Editing a nanobody against a staphylococcal SarA/Rot family regulator

The target was a Staphylococcus transcriptional regulator of the SarA/Rot family, or possibly one domain of it: MNHTEKKIISELKKRHNLKLNDILFLHHLKTTDSRRISLHKVKQSIDFSLMEIHKSLTALTENGIIGKERSTEDERKVFITITDEQEEKMTEVLENFKILIKDTIQS

The starting nanobody, numbered sequentially along its chain rather than by an antibody scheme: QVQLVESGGGLVQAGGSLRLSCAASGRIYDSDLVGWFRQAPGKEREFVAVVLRPDLFIDYAHSVKGRFTISRDNAKNTVYLQMNSLKPEDTAVYYCAVLPLGPGSDGRWYWGQGTQVTVSS

Here is the predicted structure of the unmutated complex.
Amino acid sequence: MNHTEKKIISELKKRHNLKLNDILFLHHLKTTDSRRISLHKVKQSIDFSLMEIHKSLTALTENGIIGKERSTEDERKVFITITDEQEEKMTEVLENFKILIKDTIQS
Amino acid sequence: QVQLVESGGGLVQAGGSLRLSCAASGRIYDSDLVGWFRQAPGKEREFVAVVLRPDLFIDYAHSVKGRFTISRDNAKNTVYLQMNSLKPEDTAVYYCAVLPLGPGSDGRWYWGQGTQVTVSS
């Protein structure tokens, strides 16, 4: 009956090397509808601790799903960057997550 | 560990409405998957509704789509199921379920004791 929850977690890790918080973070970025997103503004708007933000930013960057850059004029300014290819990958990851939930719950 | 207690069940005539509540003993986070399942006599437990965040993922069994609405109030640690246009085939024990997936979670589904819903024709 309840091995379904382990399936969700293991499939996220297996297919994307991501945790659920990373999916929630990615969703937050997608809702901004922007390809260059101020990390400062993300910190003000997302309901994550600074540690959780760091972990998800690192995981998504290391998996190549998003990019990160610092302003050359002010290194305190960090931006999350999203190319066309990364936007497609973000969409794919989110859609695969929704399908995974449906398959796990309804099976 | 999260303990869940359902309430709001009862006897209602076909076409009527009920609102089920599910009180959690611990905090429910945005990263937690919450849902409702039901089990009619002699049948297997079946999925009714699930939500993670309404703008990310919300889904219903085909048989209840358009009639039932799941919602959550994280500030009150409560999950709701609004059931409208009830039919006799909705008669079942309804179970609240939470899958904590946030930091420090053990990845296990937690189930309530269930609340009886009986819809008379």

Nothing was tested at the bench, and every structure and effect on binding described here is a model's prediction.

Trial 1. The first edits were L33G and F57H, and predicted binding worsened greatly relative to the starting design, which served as the template. The binder's L33, in CDR1, had rested against the target's I101, while F57, in CDR2, lay across the target's K98, I101 and K102. The variant could not be placed reliably. Glycine removes a side chain and histidine is smaller and more polar than phenylalanine, so both edits plausibly stripped nonpolar cover from I101. Their effects could not be separated, and neither was kept.

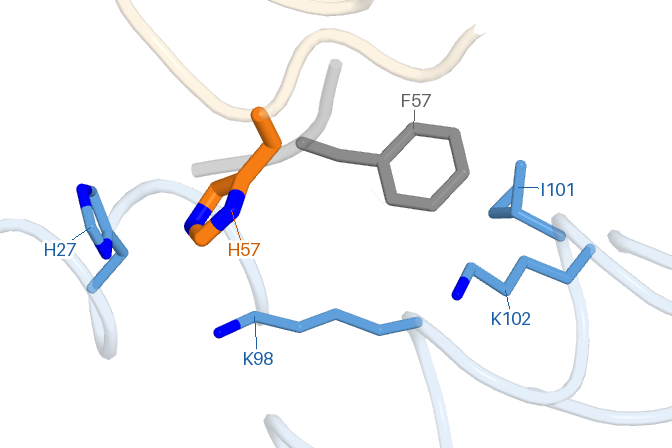
F57H, with the variant laid onto the earlier pose, showing the old side chain in gray, the new one in orange and the target's H27, K98, I101 and K102 in blue. Only one of the repeated predictions is pictured each time, with dashes for its possible hydrogen bonds; the discussion ignores those that don't recur across predictions.

Trial 2. Carrying R108Y, the binder formed a predicted interaction that roughly matched the template's. In CDR3, R108 had only grazed the target's E5, whereas the tyrosine leaned on the target's N2. The binder's L99 and L101 picked up contacts with the target's T4 and E5, respectively, but L101 lost the target's I9. These exchanges apparently cancelled out, and the template stayed unchanged.

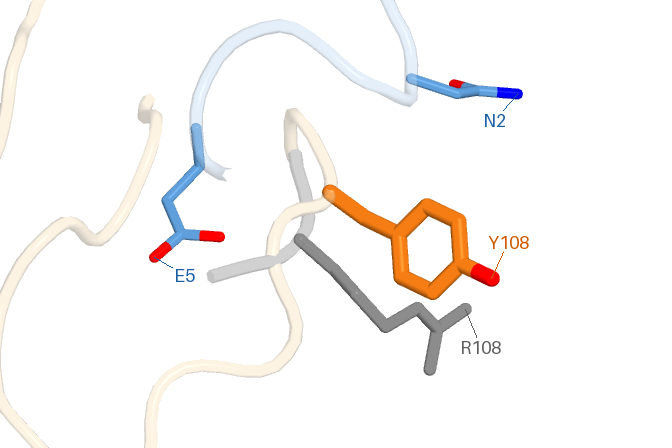
R108Y beside the target's N2 and E5.

Trial 3. The W109L variant was expected to show weaker binding than the template. W109, in CDR3, had lain against the target's E5 and hydrogen-bonded to it through both side chain and backbone. With leucine there, the model found no dependable arrangement of the complex. Leucine is hydrophobic but has neither the broad indole face nor its NH donor, and either could have mattered. The tryptophan was retained.

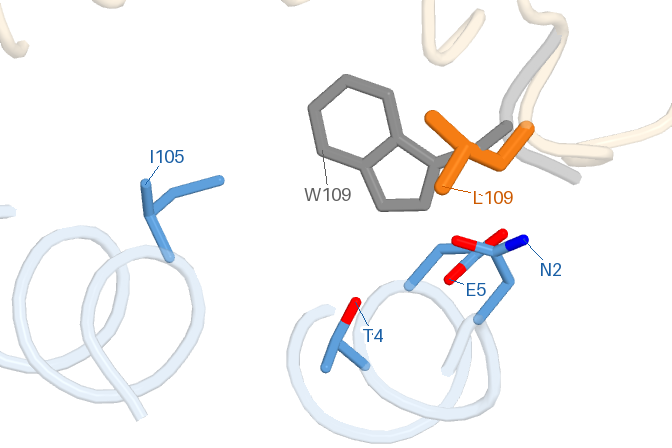
W109L, with the variant laid onto the earlier pose, near the target's N2, T4, E5 and I105.

Trial 4. Next to the template, the L101S variant was predicted to bind worse. The binder's L101, also in CDR3, had nestled against the target's I9 and L20, while the serine variant's position was uncertain. A short, polar side chain would be expected to leave these aliphatic residues poorly covered and to offer its hydroxyl no good partner. The edit was dropped.

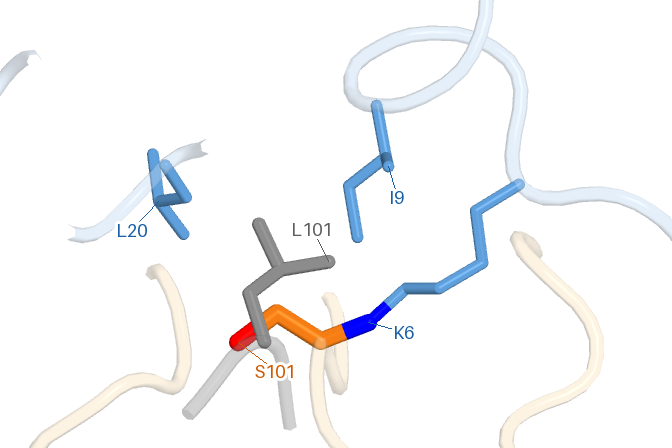
L101S with the target's K6, I9 and L20.

Trial 5. The model estimated that F57Y boosted binding. The tyrosine preserved the phenylalanine's contacts with the target's K98, I101 and K102 and also reached its I105, although the binder's L101 slipped away from the target's I9. An aromatic ring can lie along the hydrocarbon stems of lysines, and a hydroxyl probably suited the partly polar edge of this patch. The variant became the template.

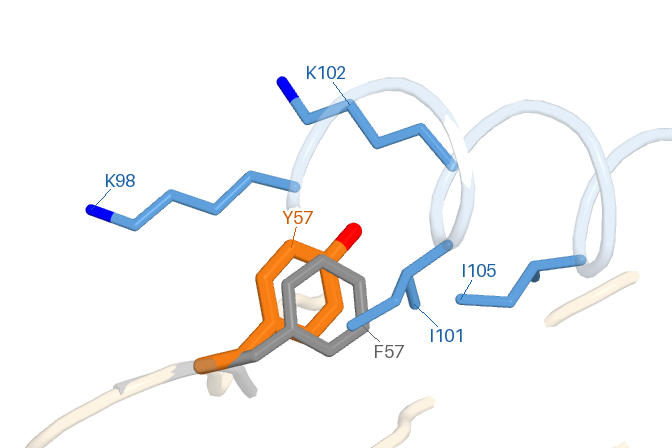
F57Y among the target's K98, I101, K102 and I105.

Trial 6. With G107I, predicted binding improved greatly. The CDR3 glycine had merely brushed the target's N2, T4 and E5, but isoleucine settled against E5, K6 and I9 on the same chain. Elsewhere, the binder's F47 and D59 engaged the target's Q106, the latter by a hydrogen bond. The binder's L101 regained the target's I9, while V50 lost the target's I105. The branched side chain probably filled vacant space against the helix and may also have steadied the loop. G107I was carried forward.

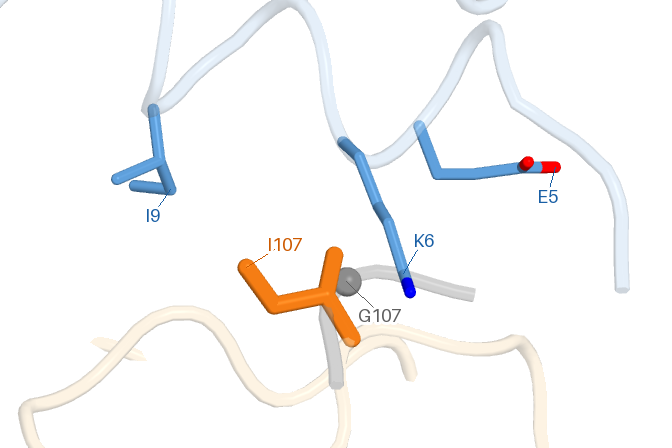
G107I with the target's E5, K6 and I9.

Trial 7. Carrying R27K and L56E, the binder formed a far weaker predicted interaction than the template did. R27, in CDR1, had been only marginally in touch with the target's D47, and L56, in CDR2, had rested on the target's H27. No trustworthy pose emerged for the variant. Lysine conserves the positive charge, whereas glutamate brings a charge toward a largely nonpolar patch. L56E was therefore the likelier cause, though the pairing could not prove it. Both edits were discarded.

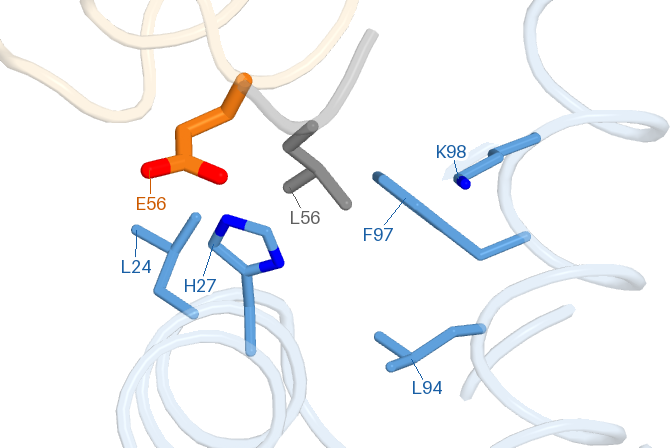
L56E, with the variant laid onto the earlier pose, near the target's L24, H27, L94, F97 and K98.

Trial 8. The variant with S31V and D59Y was expected to bind far more weakly than the template. S31, in CDR1, had skimmed the target's L20 and L24. D59, in CDR2, had formed a salt bridge with the target's K102 and a hydrogen bond with its Q106. The variant's placement was too uncertain to assign new contacts. Tyrosine cannot form that salt bridge and needs more room, which offered one explanation, but the valine could also have contributed. Neither edit was adopted.

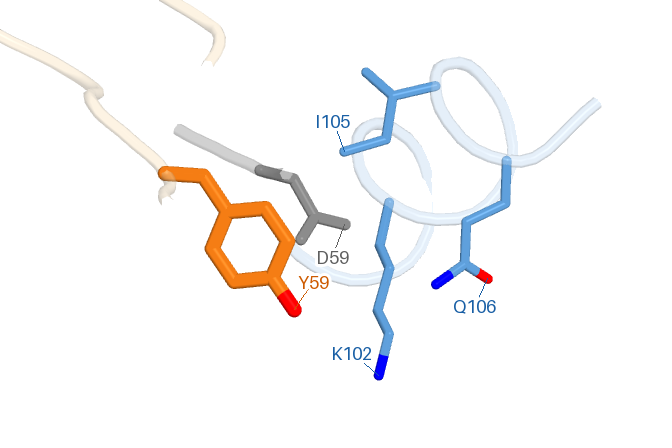
D59Y near the target's K102, I105 and Q106.

Trial 9. Next to the template, the variant with R53G and P103D was predicted to bind better. In CDR2, R53 had lightly touched the target's L24 and H27, and glycine kept only a faint contact with L24. In CDR3, P103 had grazed the target's N21, whereas aspartate formed a salt bridge with the target's K19. The binder's S31 gained contact with the target's L20, while D55 stopped lying against the target's H27 and Y57 lost a hydrogen bond to the backbone of the target's K102. The new charge pair was an appealing explanation, but removing the bulky arginine might have helped too. Both edits entered the template.

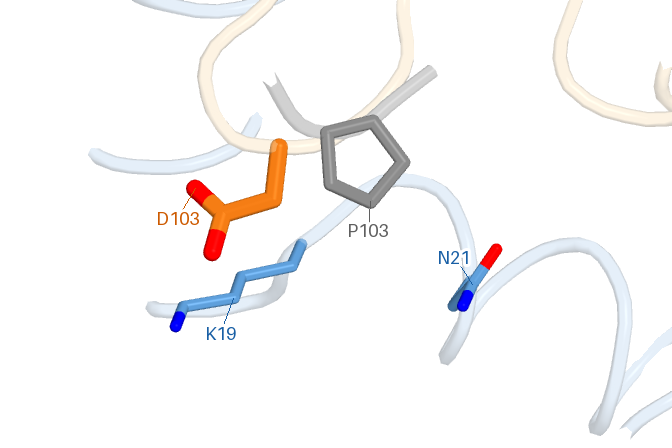
P103D with the target's K19 and N21.

Trial 10. The model estimated that G102A left binding essentially unchanged. Glycine and alanine at this CDR3 position both made only glancing contact with the target's L20. The added methyl group seemed to find little to cover and little to collide with. The template kept its glycine.

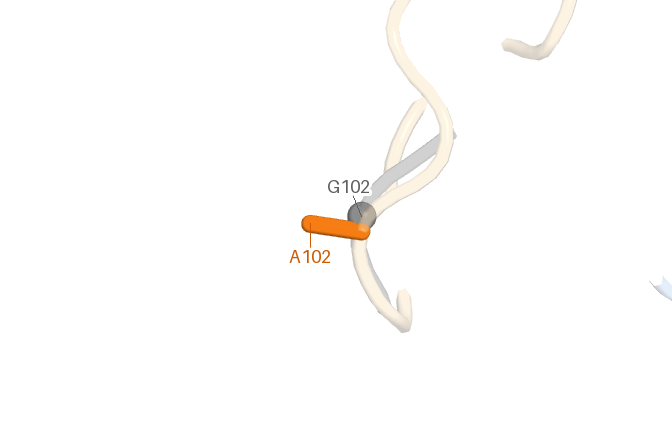
G102A, with no target residue close enough to be drawn.

Trial 11. With L101F, predicted binding worsened greatly. The leucine had contacted the target's I8, I9 and L20, and phenylalanine kept I8 and L20 but traded I9 for E5. The binder also lost the contact of S31 with the target's L20, that of I107 with the target's I9, and the salt bridge from D103 to the target's K19. The larger, rigid ring probably disturbed its neighbors. Taken with L101S, this suggested that the site needed the right shape as well as hydrophobicity, and leucine stayed.

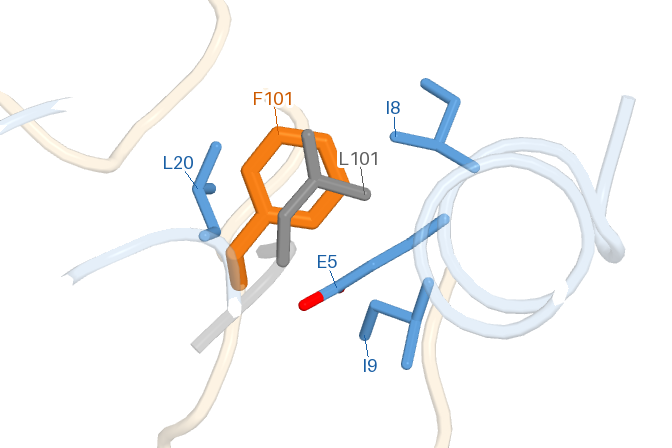
L101F among the target's E5, I8, I9 and L20.

Trial 12. Carrying L56Y and I107V, the binder formed a stronger predicted interaction than the template did. L56 had touched the target's I23, H27 and F97. Tyrosine kept these, extended to the target's L24, L94 and K98, and hydrogen-bonded to the backbone of L94 and K98, with its own backbone also bonding to K98. The shorter V107 gave up the target's I9, retained E5 and K6, and added a backbone hydrogen bond to K6. Meanwhile, the binder's L52 lost the target's F97, and W109 lost a hydrogen bond to the target's E5. Tyrosine's combination of nonpolar surface and polar tip looked well suited to its site, but neither edit was tested alone. Both were carried forward.

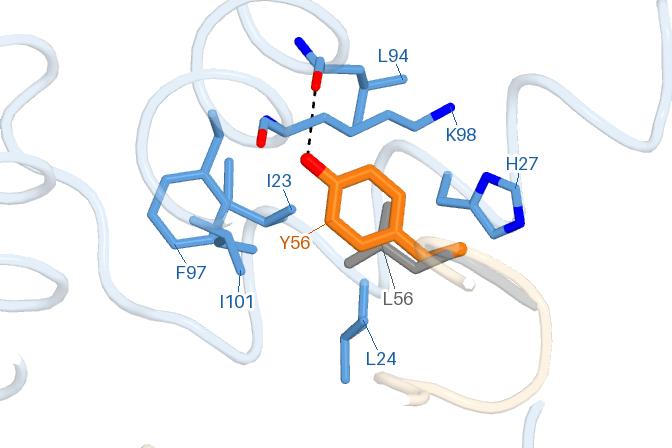
L56Y among the target's I23, L24, H27, L94, F97, K98 and I101.

Trial 13. The Y57E variant was expected to show far weaker binding than the template. Where tyrosine had covered the target's K98, I101 and K102, glutamate scarcely reached K98. The binder's L33 shifted from the target's I105 to I101, and L52 gained the target's L24 and F97. The binder's F47 and Y56 lost the target's Q106 and L24, respectively. Nearby lysines might seem to invite an acid, but the result suggested that covering their stems and I101 mattered more than matching their charge. The edit was rejected.

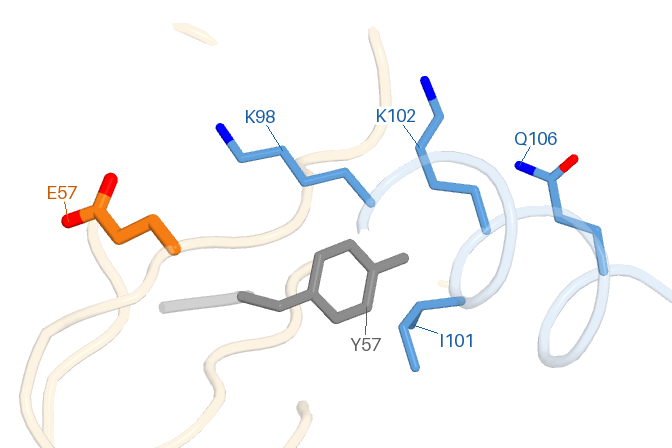
Y57E near the target's K98, I101, K102 and Q106.

Trial 14. Next to the template, the R27H variant was predicted to bind about equally well. In this template, the binder's R27 formed a salt bridge with the target's D47. Histidine made no lasting contact with the target, although the binder's L33 gained the target's I101. Either that gain compensated or the salt bridge had been worth little. The template was unchanged.

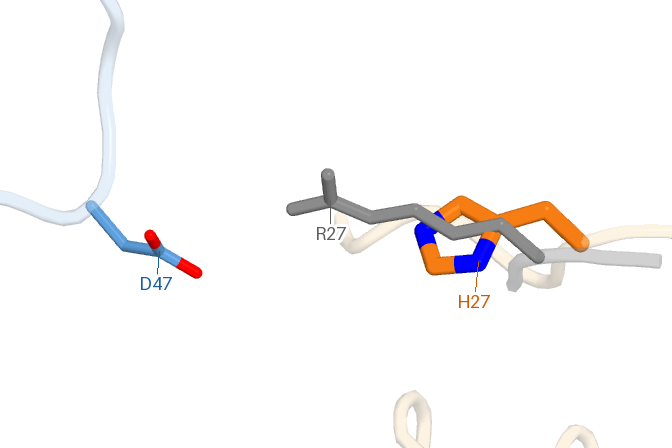
R27H with the target's D47.

Trial 15. The model estimated that W109R greatly diminished binding. Tryptophan had rested on the target's E5, while arginine formed a salt bridge with E5 and touched the target's M1. The binder's L101 gained the target's E5 but lost its I8, and D103 lost the salt bridge to the target's K19. Since leucine had also fared worse here, the broad ring probably helped seat CDR3 in a way that neither an aliphatic chain nor a charge pair could replace. W109 stayed.

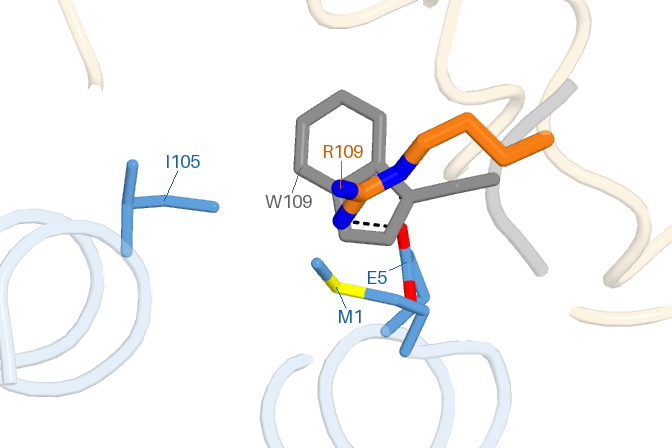
W109R near the target's M1, E5 and I105.

Trial 16. With R27A, predicted binding held roughly steady. Alanine gave up the salt bridge to the target's D47 and made no stable contact in its place. Together with R27H, this suggested that the charge pair contributed little, as often happens when water competes for both partners. It also pointed further toward L56E as the trouble in trial 7. The template kept R27.

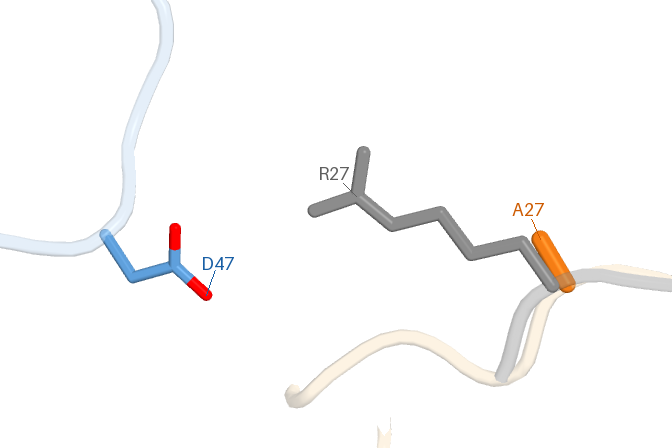
R27A with the target's D47.

Trial 17. Carrying Y56L and V107K, the binder formed a weaker predicted interaction than the template did. Leucine still touched the target's I23, L24, H27 and F97, but lost L94, K98 and the hydrogen bonds to them. K107 reached the target's I9 while giving up valine's contacts with the target's E5 and K6, including the backbone hydrogen bond. The binder's L52 regained the target's F97. Both the smaller footprint at 56 and a long cationic chain near the target's K6 could have hurt, and neither edit was kept.

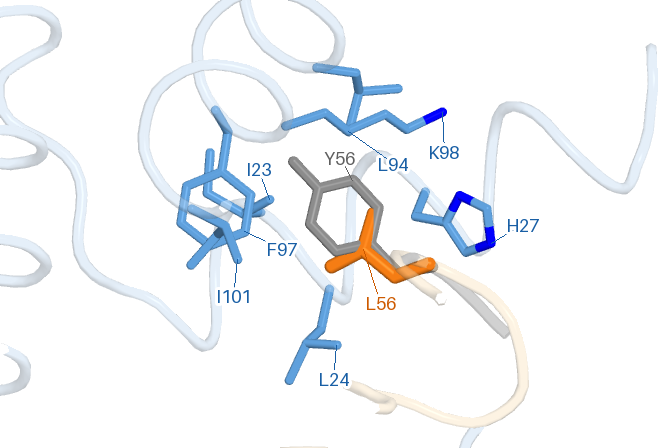
Y56L among the target's I23, L24, H27, L94, F97, K98 and I101.

Trial 18. The variant with Y56L and Y57F was expected to bind more weakly than the template. L56 retained only the target's L24, H27 and F97, without the tyrosine's hydrogen bonds, while F57 contacted the target's K98, I101 and K102 just as Y57 had. The binder's L52 regained the target's F97, and F47 lost the target's Q106. The contacts pointed toward position 56, but trial 5 had favored tyrosine at 57 on its own, so both reversions may have contributed. The template was retained.

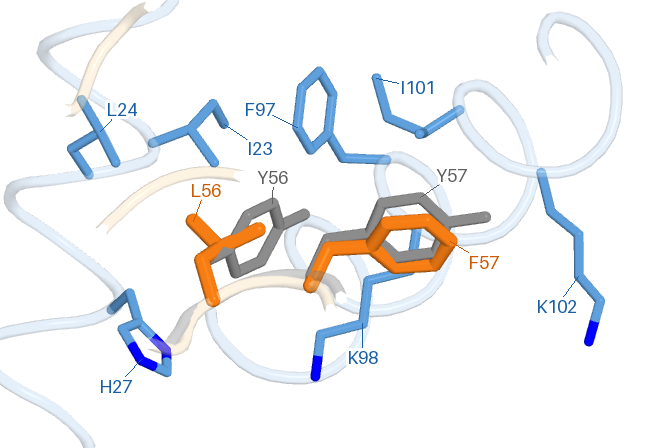
Y56L and Y57F with the target's I23, L24, H27, F97, K98, I101 and K102.

The best design overall was the template from trial 12, which differed from the start by R53G, L56Y, Y57 in place of F57, P103D and G107V. It had a confidently modelled interface and was predicted to bind far better than the starting nanobody.

Its sequence: QVQLVESGGGLVQAGGSLRLSCAASGRIYDSDLVGWFRQAPGKEREFVAVVLGPDYYIDYAHSVKGRFTISRDNAKNTVYLQMNSLKPEDTAVYYCAVLPLGDGSDVRWYWGQGTQVTVSS

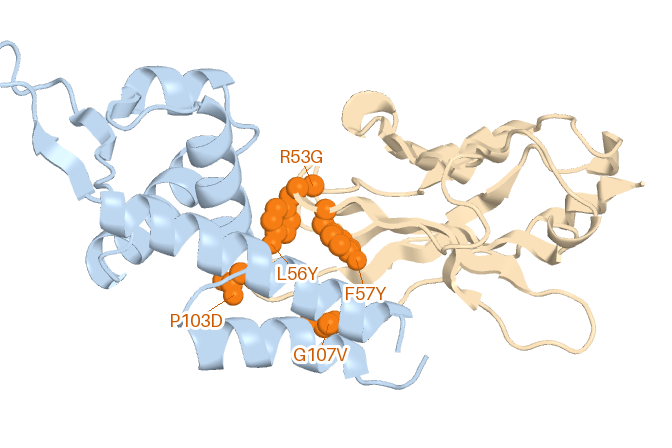
The whole final complex, with the target in pale blue, the binder in pale orange and the side chains that differ from the start as orange spheres.

For this target, the predictions favored well-fitted nonpolar contact with its helices, supported by polar bonds. In CDR2, they favored tyrosine at binder position 57, across the target's K98, I101 and K102. Tyrosine at 56, reaching the target's I23, L24, H27, L94, F97 and K98, also appeared beneficial, though it was always changed alongside another position. In CDR3, they favored leucine at 101 against the target's I8, I9 and L20, a branched aliphatic residue at 107 against the target's E5 and K6, and tryptophan at 109 against E5. The binder's aspartates at 59 and 103 paired with the target's K102 and K19 and seemed worth keeping, although neither was tested in isolation. Binder positions 27, 102 and 108 tolerated the single edits tried.

The predictions argued against glutamate at binder position 57, serine or phenylalanine at 101, and leucine or arginine at 109. On the weaker evidence of paired edits, they also discouraged glycine at 33, glutamate at 56, histidine at 57, tyrosine at 59 and lysine at 107. Above all, they did not favor giving up a well-seated aromatic ring for a charged side chain, even with an opposite charge close by on the target.